# Nanobody mutations against Cx9C motif-containing protein 4

The target was mitochondrial Cx9C motif-containing protein 4 from the fungal group leotiomyceta, possibly just one domain of it.

Target sequence: MPLKNDIATEQPCHSKACAIQDCLAKNNYSEEKCRSQVDALYDCCNAFYEKNGDDATSVSCPKAHLLRLKMKQRSEERQA

Starting nanobody: EVQLVESGGGLVQAGGSLRLSCVASGIDSNGWFSAWYRQPPGNERDWVATIIGDEIVYADSVKGRFTVSRDNAKNTLYLQMNSLEPEDTATYYCWDIIDEIWGQGTLVTVSS

This is the structural model for those sequences.
């Protein structure tokens, strides 16, 4: 999904979420080929919460607690 | 531990409607990146629709007939299926990218 320049309505990390869907569509919905895009969303969402606090919201991000759990799990997978 | 539970399947006449539910338990994921898939008997699993935040994308075969919605307060994802045809017969699964798990599926049978 191409990103439009709409300065009135851009949501935090929305472009990263769209990148995941574009990757899945391009790769016949095989999520293993799109793990880097998922990680980029996690990094964006983590930065969002660090800046705005865990009570902030974005429709493109999991809740902060869940985000950190998944990032820890992903980090442990890399060390295996 | 997180579980996804699909429900709402059943036997319906062609032209009819069903609404499927997918309830996530154990983790408050709110379904921000989820998908519906279906597996027709004896065939491969086909993609139906994906929801990312507020964006919903449908497979061409269901566009205009199926609608995805989400109730964040209930951690529930819905699939409203209208104008059903026998080719829609399949076991329907929800999937969540955060949990990387599938539900057990709910069978939809559309008779002529």
């Amino acid at each position: 999904m191409p990103l439009k320049n709409d300065i009135a309505t851009e949501q935090p990390c929305h472009s990263k979420a769209c990148a995941i869907q574009d990757c899945l569509a391009k790769n016949n919905y095989s999520e293993e080929k799109c793990r880097s895009q998922v990680d980029a969303l996690y990094d964006c969402c983590n930065a969002f919460y660090e800046k705005n606090g865990d009570d902030a919201t974005s429709v493109s991000c999991p809740k902060a607690h869940l985000l950190r759990l998944k990032m820890k799990q992903r980090s442990e997978e890399r060390q295996a | 531990e997180v579980q996804l539970v699909e429900s709402g399947g059943g036997l319906v006449q062609a032209g009819g409607s069903l609404r499927l539910s997918c309830v996530a338990s154990g983790i408050d994921s709110n379904g921000w990146f989820s998908a519906w898939y279906r597996q027709p008997p004896g065939n491969e699993r086909d993609w139906v629709a994906t929801i990312i935040g507020d964006e919903i994308v449908y497979a061409d075969s269901v566009k205009g007939r199926f609608t995805v919605s989400r109730d964040n307060a209930k951690n529930t994802l819905y699939l409203q299926m209208n104008s059903l045809e026998p080719e829609d017969t399949a076991t329907y699964y929800c999937w969540d990218i955060i949990d990387e798990i599938w539900g057990q599926g709910t069978l939809v049978t559309v008779s002529s």

The site spanned helical residues, including Ala17, Ile20, Gln21 and Tyr42, and loops bearing Tyr29 and Pro62. All structures and mutation effects were computational predictions, not measurements.

Numbering is sequential along each chain. Mutated residues belong to the binder and their contact partners to the target. Each variant was made from and compared with the working design, the best up to that point, and only improvements were carried forward.

## Isoleucine 98 to leucine

Ile98 in CDR3 rested against Tyr42 and Pro62. With leucine there, the complex was predicted to hold as before. Leu98 kept both contacts and added a backbone hydrogen bond to Tyr42, suggesting that either isomer suited this hydrophobic spot.

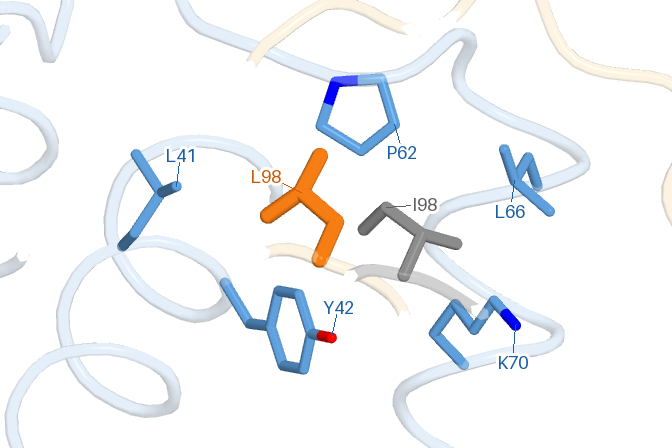
Isoleucine 98 (old side chain, gray) to leucine (new, orange), with target Leu41, Tyr42 and Pro62 in blue. The close-ups each come from a single predicted structure, whose polar contacts are dashed; a bond that most other predictions lack is treated as absent in the text.

## Glycine 53 to glutamate

Gly53 in CDR2 only grazed Val59. The binder carrying glutamate was favored in the prediction and became the working design. Glu53 hydrogen-bonded to Gln11, His14 and Ser60, probably helping by reaching polar groups that glycine, with no side chain, could not.

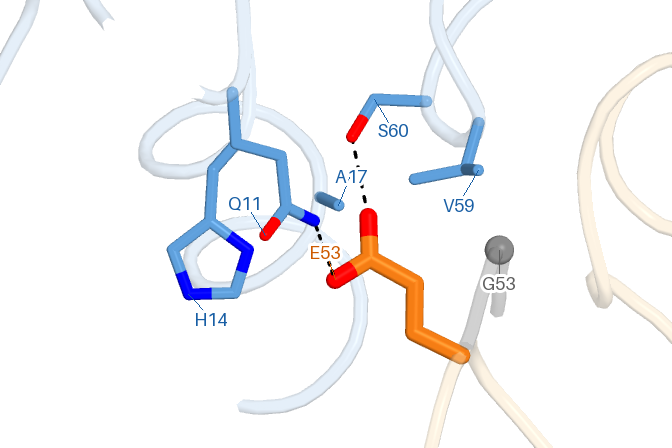
Glycine 53 to glutamate, with target Gln11, His14 and Ser60.

## Phenylalanine 33 to leucine, glutamate 55 to phenylalanine

Phe33 in CDR1 lay against Ala17, Leu41 and Ser60, while Glu55 in CDR2 had no stable partner. Predicted binding after these mutations was reduced. The variant could not be placed reliably on the target, so no contacts were available to explain the loss.

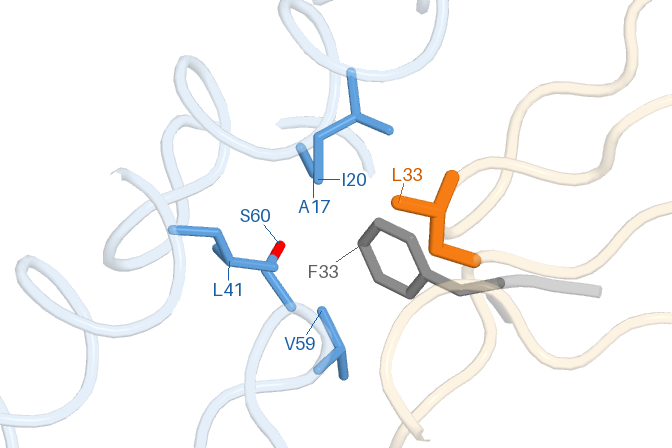
Phenylalanine 33 to leucine, with target Ala17, Leu41 and Ser60.

## Aspartate 28 to alanine

Asp28 in CDR1 touched Lys63, and their backbones shared a hydrogen bond. According to the structural model, alanine left binding essentially unaffected. Ala28 made no lasting contact, so this link seemed dispensable.

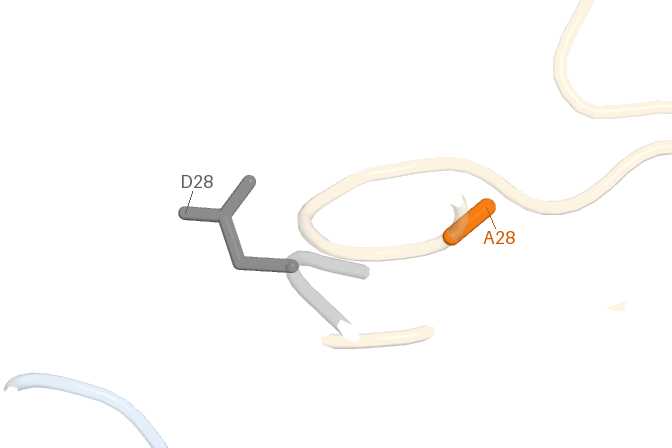
Aspartate 28 to alanine, with the old binder overlaid on the new pose and no target residue close enough to draw.

## Asparagine 30 to valine

Asn30 in CDR1 touched Lys63 and hydrogen-bonded to Tyr49 and the Cys61 backbone. Our model estimated that valine made little difference to binding. Val30 lost these contacts and binder Asp28 lost its hydrogen bond, again suggesting that this stretch contributed little.

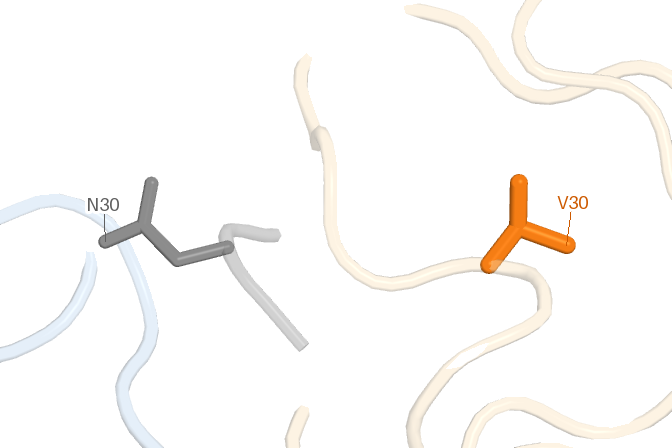
Asparagine 30 to valine, with the old binder overlaid on the new pose and no target residue within drawing range.

## Isoleucine 52 to phenylalanine, glutamate 100 to glutamine

Ile52 in CDR2 contacted Gln21, and Glu100 in CDR3 formed salt bridges with Lys70 and Arg74. Owing to the two mutations, the modelled complex strengthened greatly, and the variant became the working design.

The binder shifted on the target. Phe52 covered Ala17, Cys18 and Gln21, while Gln100 met Val38 and made a backbone hydrogen bond to Lys70. Binder Phe33 left Leu41 and gained Gln21 and Leu24, and framework Arg45 formed a salt bridge with Glu31. Broader packing along the helix may have outweighed the lost salt bridges, though neither mutation was tested alone.

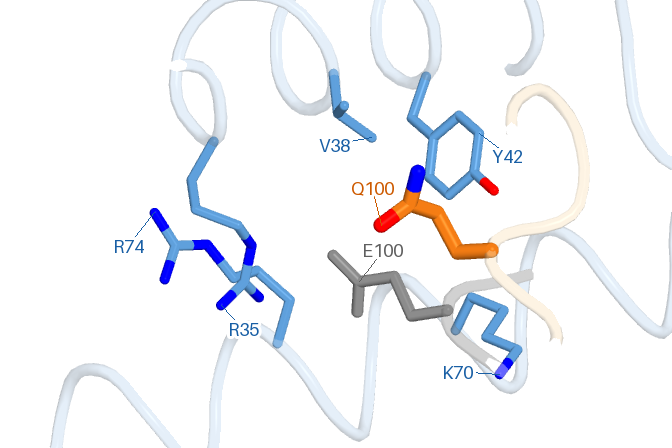
Glutamate 100 to glutamine, with target Val38, Lys70 and Arg74.

## Aspartate 99 to lysine

Asp99 in CDR3 leaned on Leu66. For the binder carrying lysine, association was predicted to be less favorable. Lys99 still touched Leu66, so contacts did not explain the decline. A positive charge may have been unwelcome near the target's Lys63 and Lys70.

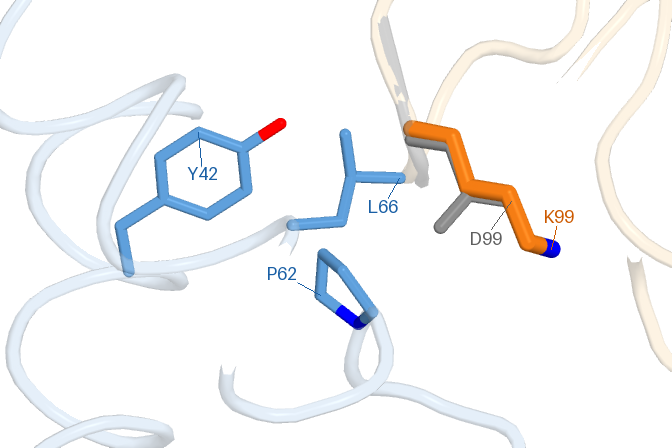
Aspartate 99 to lysine, with target Tyr42, Pro62 and Leu66.

## Threonine 50 to asparagine, phenylalanine 52 to glutamine, aspartate 54 to lysine

In CDR2, Thr50 touched Tyr29, Phe52 covered Ala17, Cys18 and Gln21, and Asp54 had no regular partner. Computed binding fell after these mutations. Asn50 gained a hydrogen bond to Gln21, but Gln52 retained only Gln21, and Lys54 found no partner. Binder Phe33 also lost Ile20 and Leu24, so thinner hydrophobic packing was a plausible cause.

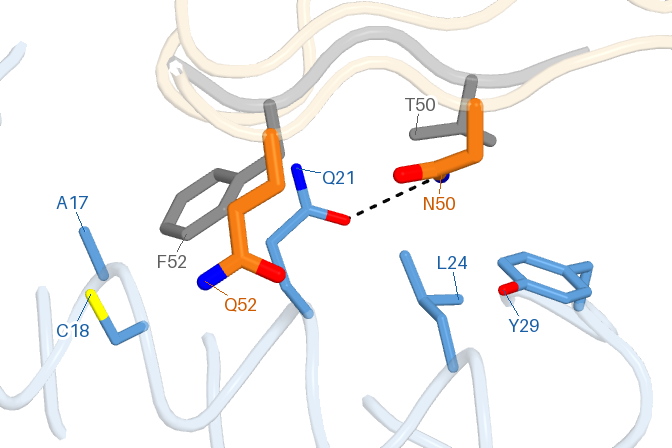
Phenylalanine 52 to glutamine and threonine 50 to asparagine, with target Ala17, Cys18, Gln21 and Tyr29.

## Serine 29 to glycine, valine 57 to threonine, isoleucine 101 to tyrosine

Ser29 in CDR1 had no consistent contact, Val57 in CDR2 brushed Tyr29, and Ile101 in CDR3 met Lys70. According to the model, the mutations decreased binding sharply. Gly29 and Thr57 made no new contacts, and Tyr101 added Leu66. Binder Phe33, however, lost Ile20, Gln21 and Leu24, a likely cost that could not be traced to one mutation.

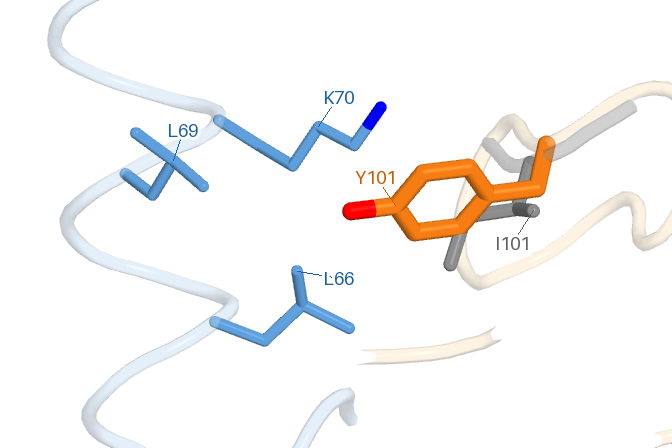
Isoleucine 101 to tyrosine, with target Leu66, Leu69 and Lys70.

## Tryptophan 32 to phenylalanine, valine 57 to histidine, isoleucine 97 to valine

Trp32 in CDR1 contacted Val59, Val57 brushed Tyr29, and Ile97 in CDR3 skimmed Ile20 and Leu24. Our model estimated that the mutations boosted binding, and the variant became the working design. Phe32 nestled against His14, Ala17, Val59 and Ser60, while His57 and Val97 stayed marginal. The smaller ring may have fitted better between helix and loop, although its effect was not isolated.

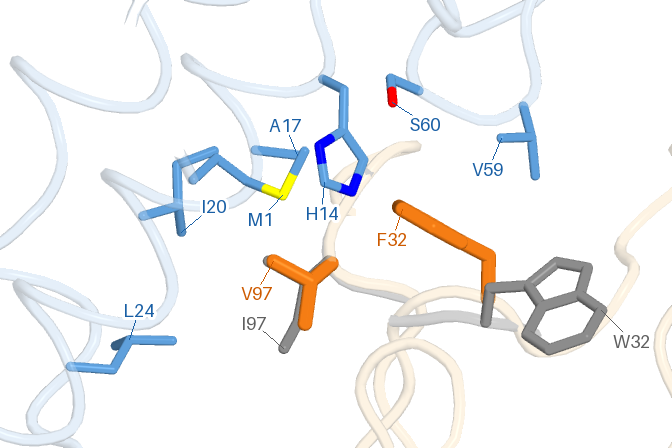
Tryptophan 32 to phenylalanine and isoleucine 97 to valine, with target His14, Ala17, Ile20, Val59 and Ser60.

## Phenylalanine 32 to leucine, phenylalanine 33 to leucine, aspartate 99 to arginine

Phe32 spanned His14, Ala17, Val59 and Ser60, Phe33 covered Ile20, Gln21 and Leu24, and Asp99 touched Leu66. With these mutations, the modelled complex weakened. Leu32 kept only Ser60, Leu33 lost Leu24, and Arg99 added Pro62. Both the reduced packing and another positive charge at 99 could have contributed.

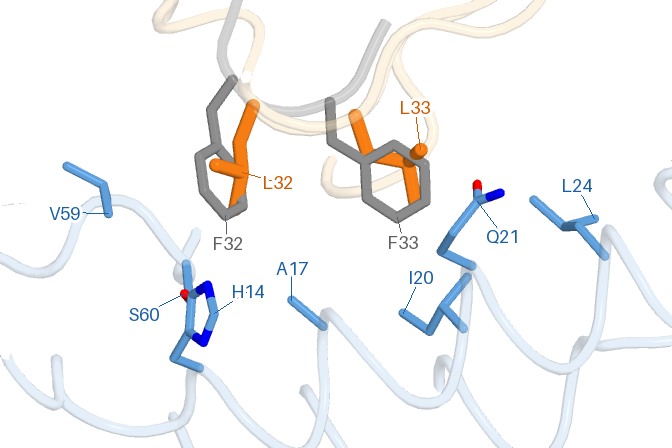
Phenylalanines 32 and 33 to leucine, with target His14, Ala17, Ile20, Leu24 and Ser60.

## Isoleucine 98 to threonine, aspartate 99 to glutamate

Ile98 lay along Ser60, Cys61 and Pro62, its backbone bonded to Tyr42, and Asp99 touched Leu66. The binder carrying both mutations was strongly disfavored in the prediction. Thr98 kept the hydrogen bond but exchanged the loop for Leu41. Glu99 moved to Pro62 and made a backbone hydrogen bond to Lys70, while binder Gln100 lost its own. A smaller, more polar residue at 98 may have loosened the hold on the loop.

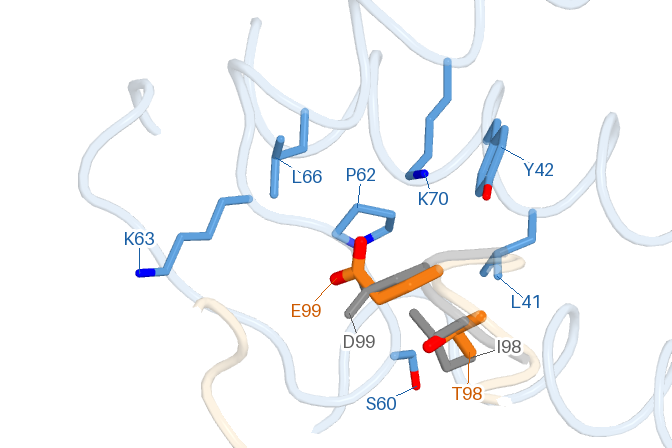
Isoleucine 98 to threonine and aspartate 99 to glutamate, with target Leu41, Tyr42, Pro62 and Lys70.

## Threonine 50 to isoleucine

Thr50 now only skirted Gln21 and Tyr29. Predicted binding after the mutation was about unchanged. Ile50 settled against Tyr29, but the extra hydrophobic contact apparently added little.

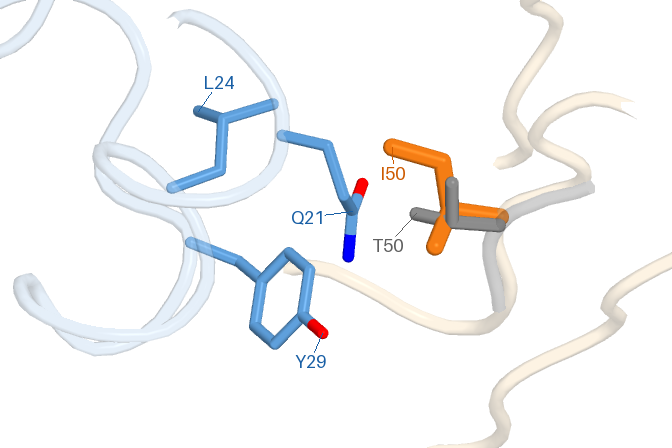
Threonine 50 to isoleucine, with target Gln21, Leu24 and Tyr29.

## Glutamate 53 to leucine, isoleucine 98 to tryptophan, aspartate 99 to methionine

Glu53 hydrogen-bonded to His14, Ile98 held Tyr42 and the Ser60–Pro62 loop, and Asp99 touched Leu66. According to the model, the mutations greatly decreased binding. Leu53 touched His14 and Val59 without hydrogen bonding, Trp98 added Val59, and Met99 moved to Lys70. Binder Phe32 lost His14, and Gln100 its bond to Lys70. The added hydrophobic bulk seemingly failed to offset these losses.

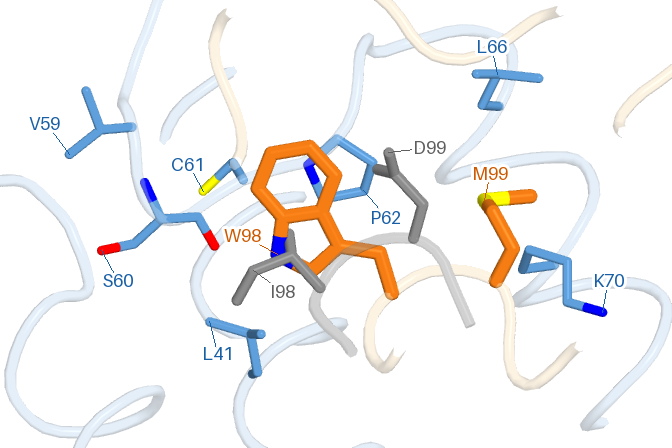
Isoleucine 98 to tryptophan and aspartate 99 to methionine, with target Val59, Ser60, Pro62 and Lys70.

## Phenylalanine 33 to tyrosine

Phe33 sat on Ile20, Gln21 and Leu24. Our model estimated that tyrosine diminished binding severely. Tyr33 left all three, touching Ala17 and hydrogen-bonding to Ser60, while binder Phe32 lost His14 and Ile98 lost Ser60. The added hydroxyl probably suited the largely hydrophobic patch poorly, and redirecting the ring disturbed its neighbors.

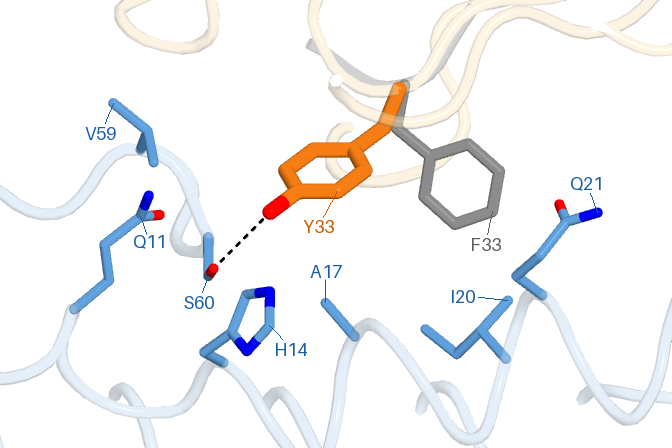
Phenylalanine 33 to tyrosine, with target Ala17, Ile20, Gln21 and Ser60.

## Glutamate 53 to tyrosine, aspartate 99 to threonine, glutamine 100 to threonine

Glu53 bonded to His14, Asp99 touched Leu66, and Gln100 engaged Val38 and Lys70. Owing to these mutations, the complex was predicted to weaken. Tyr53 hydrogen-bonded to His14 and Ser60, and Thr99 gained a backbone bond to Lys70, but the shorter Thr100 scarcely reached the target. Binder Phe32 lost His14, and Ile98 lost Ser60 and Cys61. The lost packing may have outweighed the new bonds.

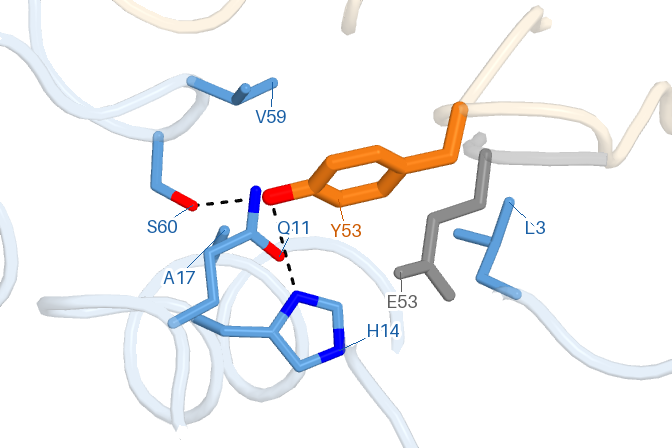
Glutamate 53 to tyrosine, with target His14, Val59 and Ser60.

## Phenylalanine 33 to tryptophan, phenylalanine 52 to tryptophan, glutamate 53 to alanine

Phe33 and Phe52 together covered the helix from Ala17 to Leu24, and Glu53 bonded to His14. For the binder carrying these mutations, modelled association was far less favorable. Trp33 touched only Ala17, Trp52 lost Ala17, and Ala53 had no persistent partner. The larger rings may have fitted poorly, and alanine could not supply the hydrogen bond.

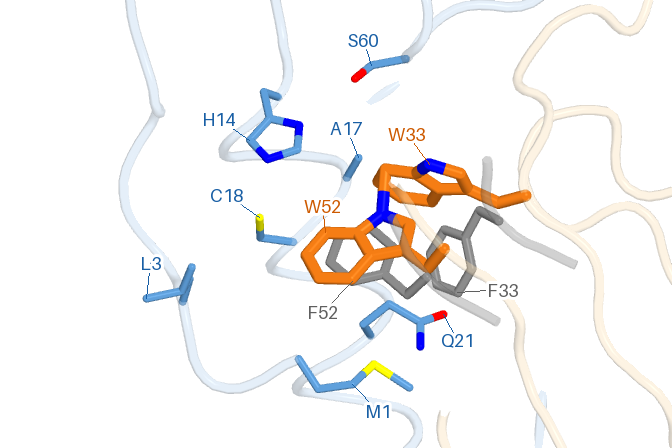
Phenylalanines 33 and 52 to tryptophan, with target Ala17, Cys18 and Gln21.

## Phenylalanine 32 to methionine

Phe32 bridged His14 and Ala17 to Val59 and Ser60. Computed binding with methionine was much the same. Met32 kept only Val59 and Ser60, suggesting that neither the ring nor its helix contacts were essential.

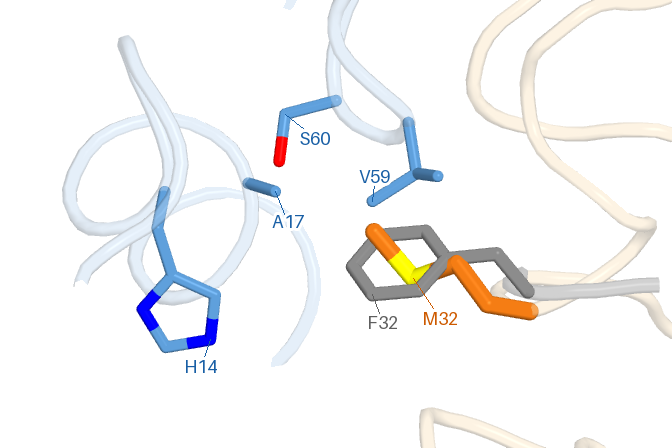
Phenylalanine 32 to methionine, with target His14, Ala17, Val59 and Ser60.

## Phenylalanine 52 to leucine, isoleucine 98 to valine, aspartate 99 to glutamate

Phe52 covered Ala17, Cys18 and Gln21, Ile98 held Tyr42 and the Ser60–Pro62 loop, and Asp99 touched Leu66. According to the model, the mutations decreased binding. Leu52 and Val98 kept the same partners, while Glu99 again moved to Pro62 and Lys70. Binder Phe33 lost Leu24, and Gln100 its bond to Lys70. Smaller side chains or the rearrangement around 99 could each have been responsible.

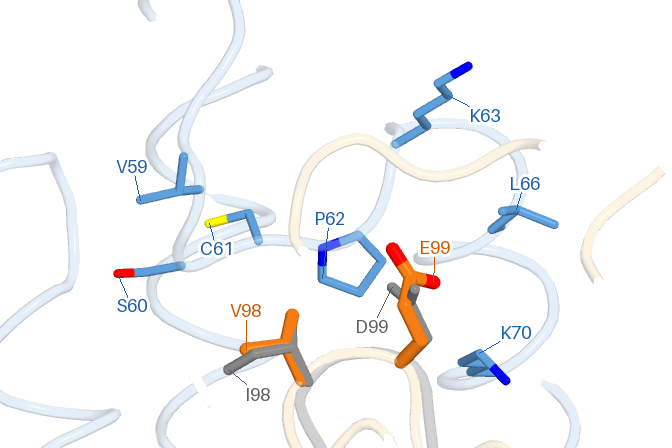
Isoleucine 98 to valine and aspartate 99 to glutamate, with target Ser60, Cys61, Pro62 and Lys70.

## What the predictions favored

The best design was predicted to bind far better than the starting nanobody, with a confidently modelled interface. Its six new residues were Phe32, Phe52, Glu53, His57, Val97 and Gln100.

Final nanobody: EVQLVESGGGLVQAGGSLRLSCVASGIDSNGFFSAWYRQPPGNERDWVATIFEDEIHYADSVKGRFTVSRDNAKNTLYLQMNSLEPEDTATYYCWDVIDQIWGQGTLVTVSS

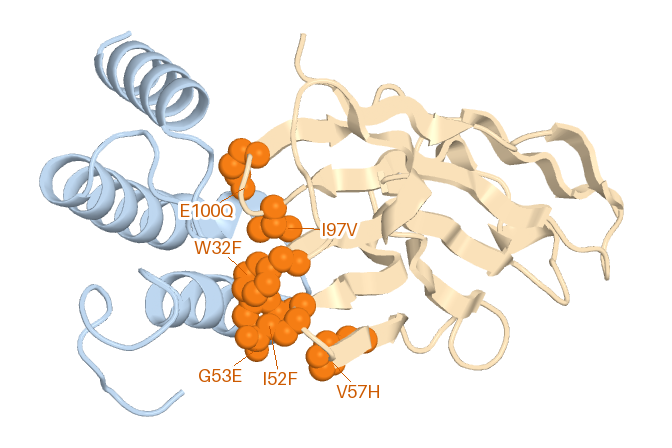
The whole final complex, with the target pale blue, the binder pale orange and side chains that differ from the start as orange spheres.

The predictions favored phenylalanines at binder positions 33 and 52, lying along the target helix from Ala17 to Leu24. Position 33 had the clearest evidence, since one added hydroxyl was very costly. Position 32 accepted phenylalanine or methionine against Val59 and Ser60, and glutamate at 53 supplied a hydrogen bond to His14.

In CDR3, the model favored a medium-sized hydrophobic residue at 98 beside Tyr42 and Pro62: isoleucine, or leucine in the starting design. Aspartate at 99 and glutamine at 100 completed this side. Framework Tyr37 and Trp47 met target Tyr29, while Arg45, Trp102 and CDR3 Trp95 met target Glu31. These five were never mutated, and positions 28, 30 and 50 each tolerated a substitution.

The clearest things to avoid were tyrosine at 33 and lysine at 99. Replacing Phe52, Glu53 or Gln100, or putting threonine, valine or tryptophan at 98, was also disfavored, though only in combination with other mutations. New contacts generally did not compensate when the existing packing on the helix and loop was disturbed.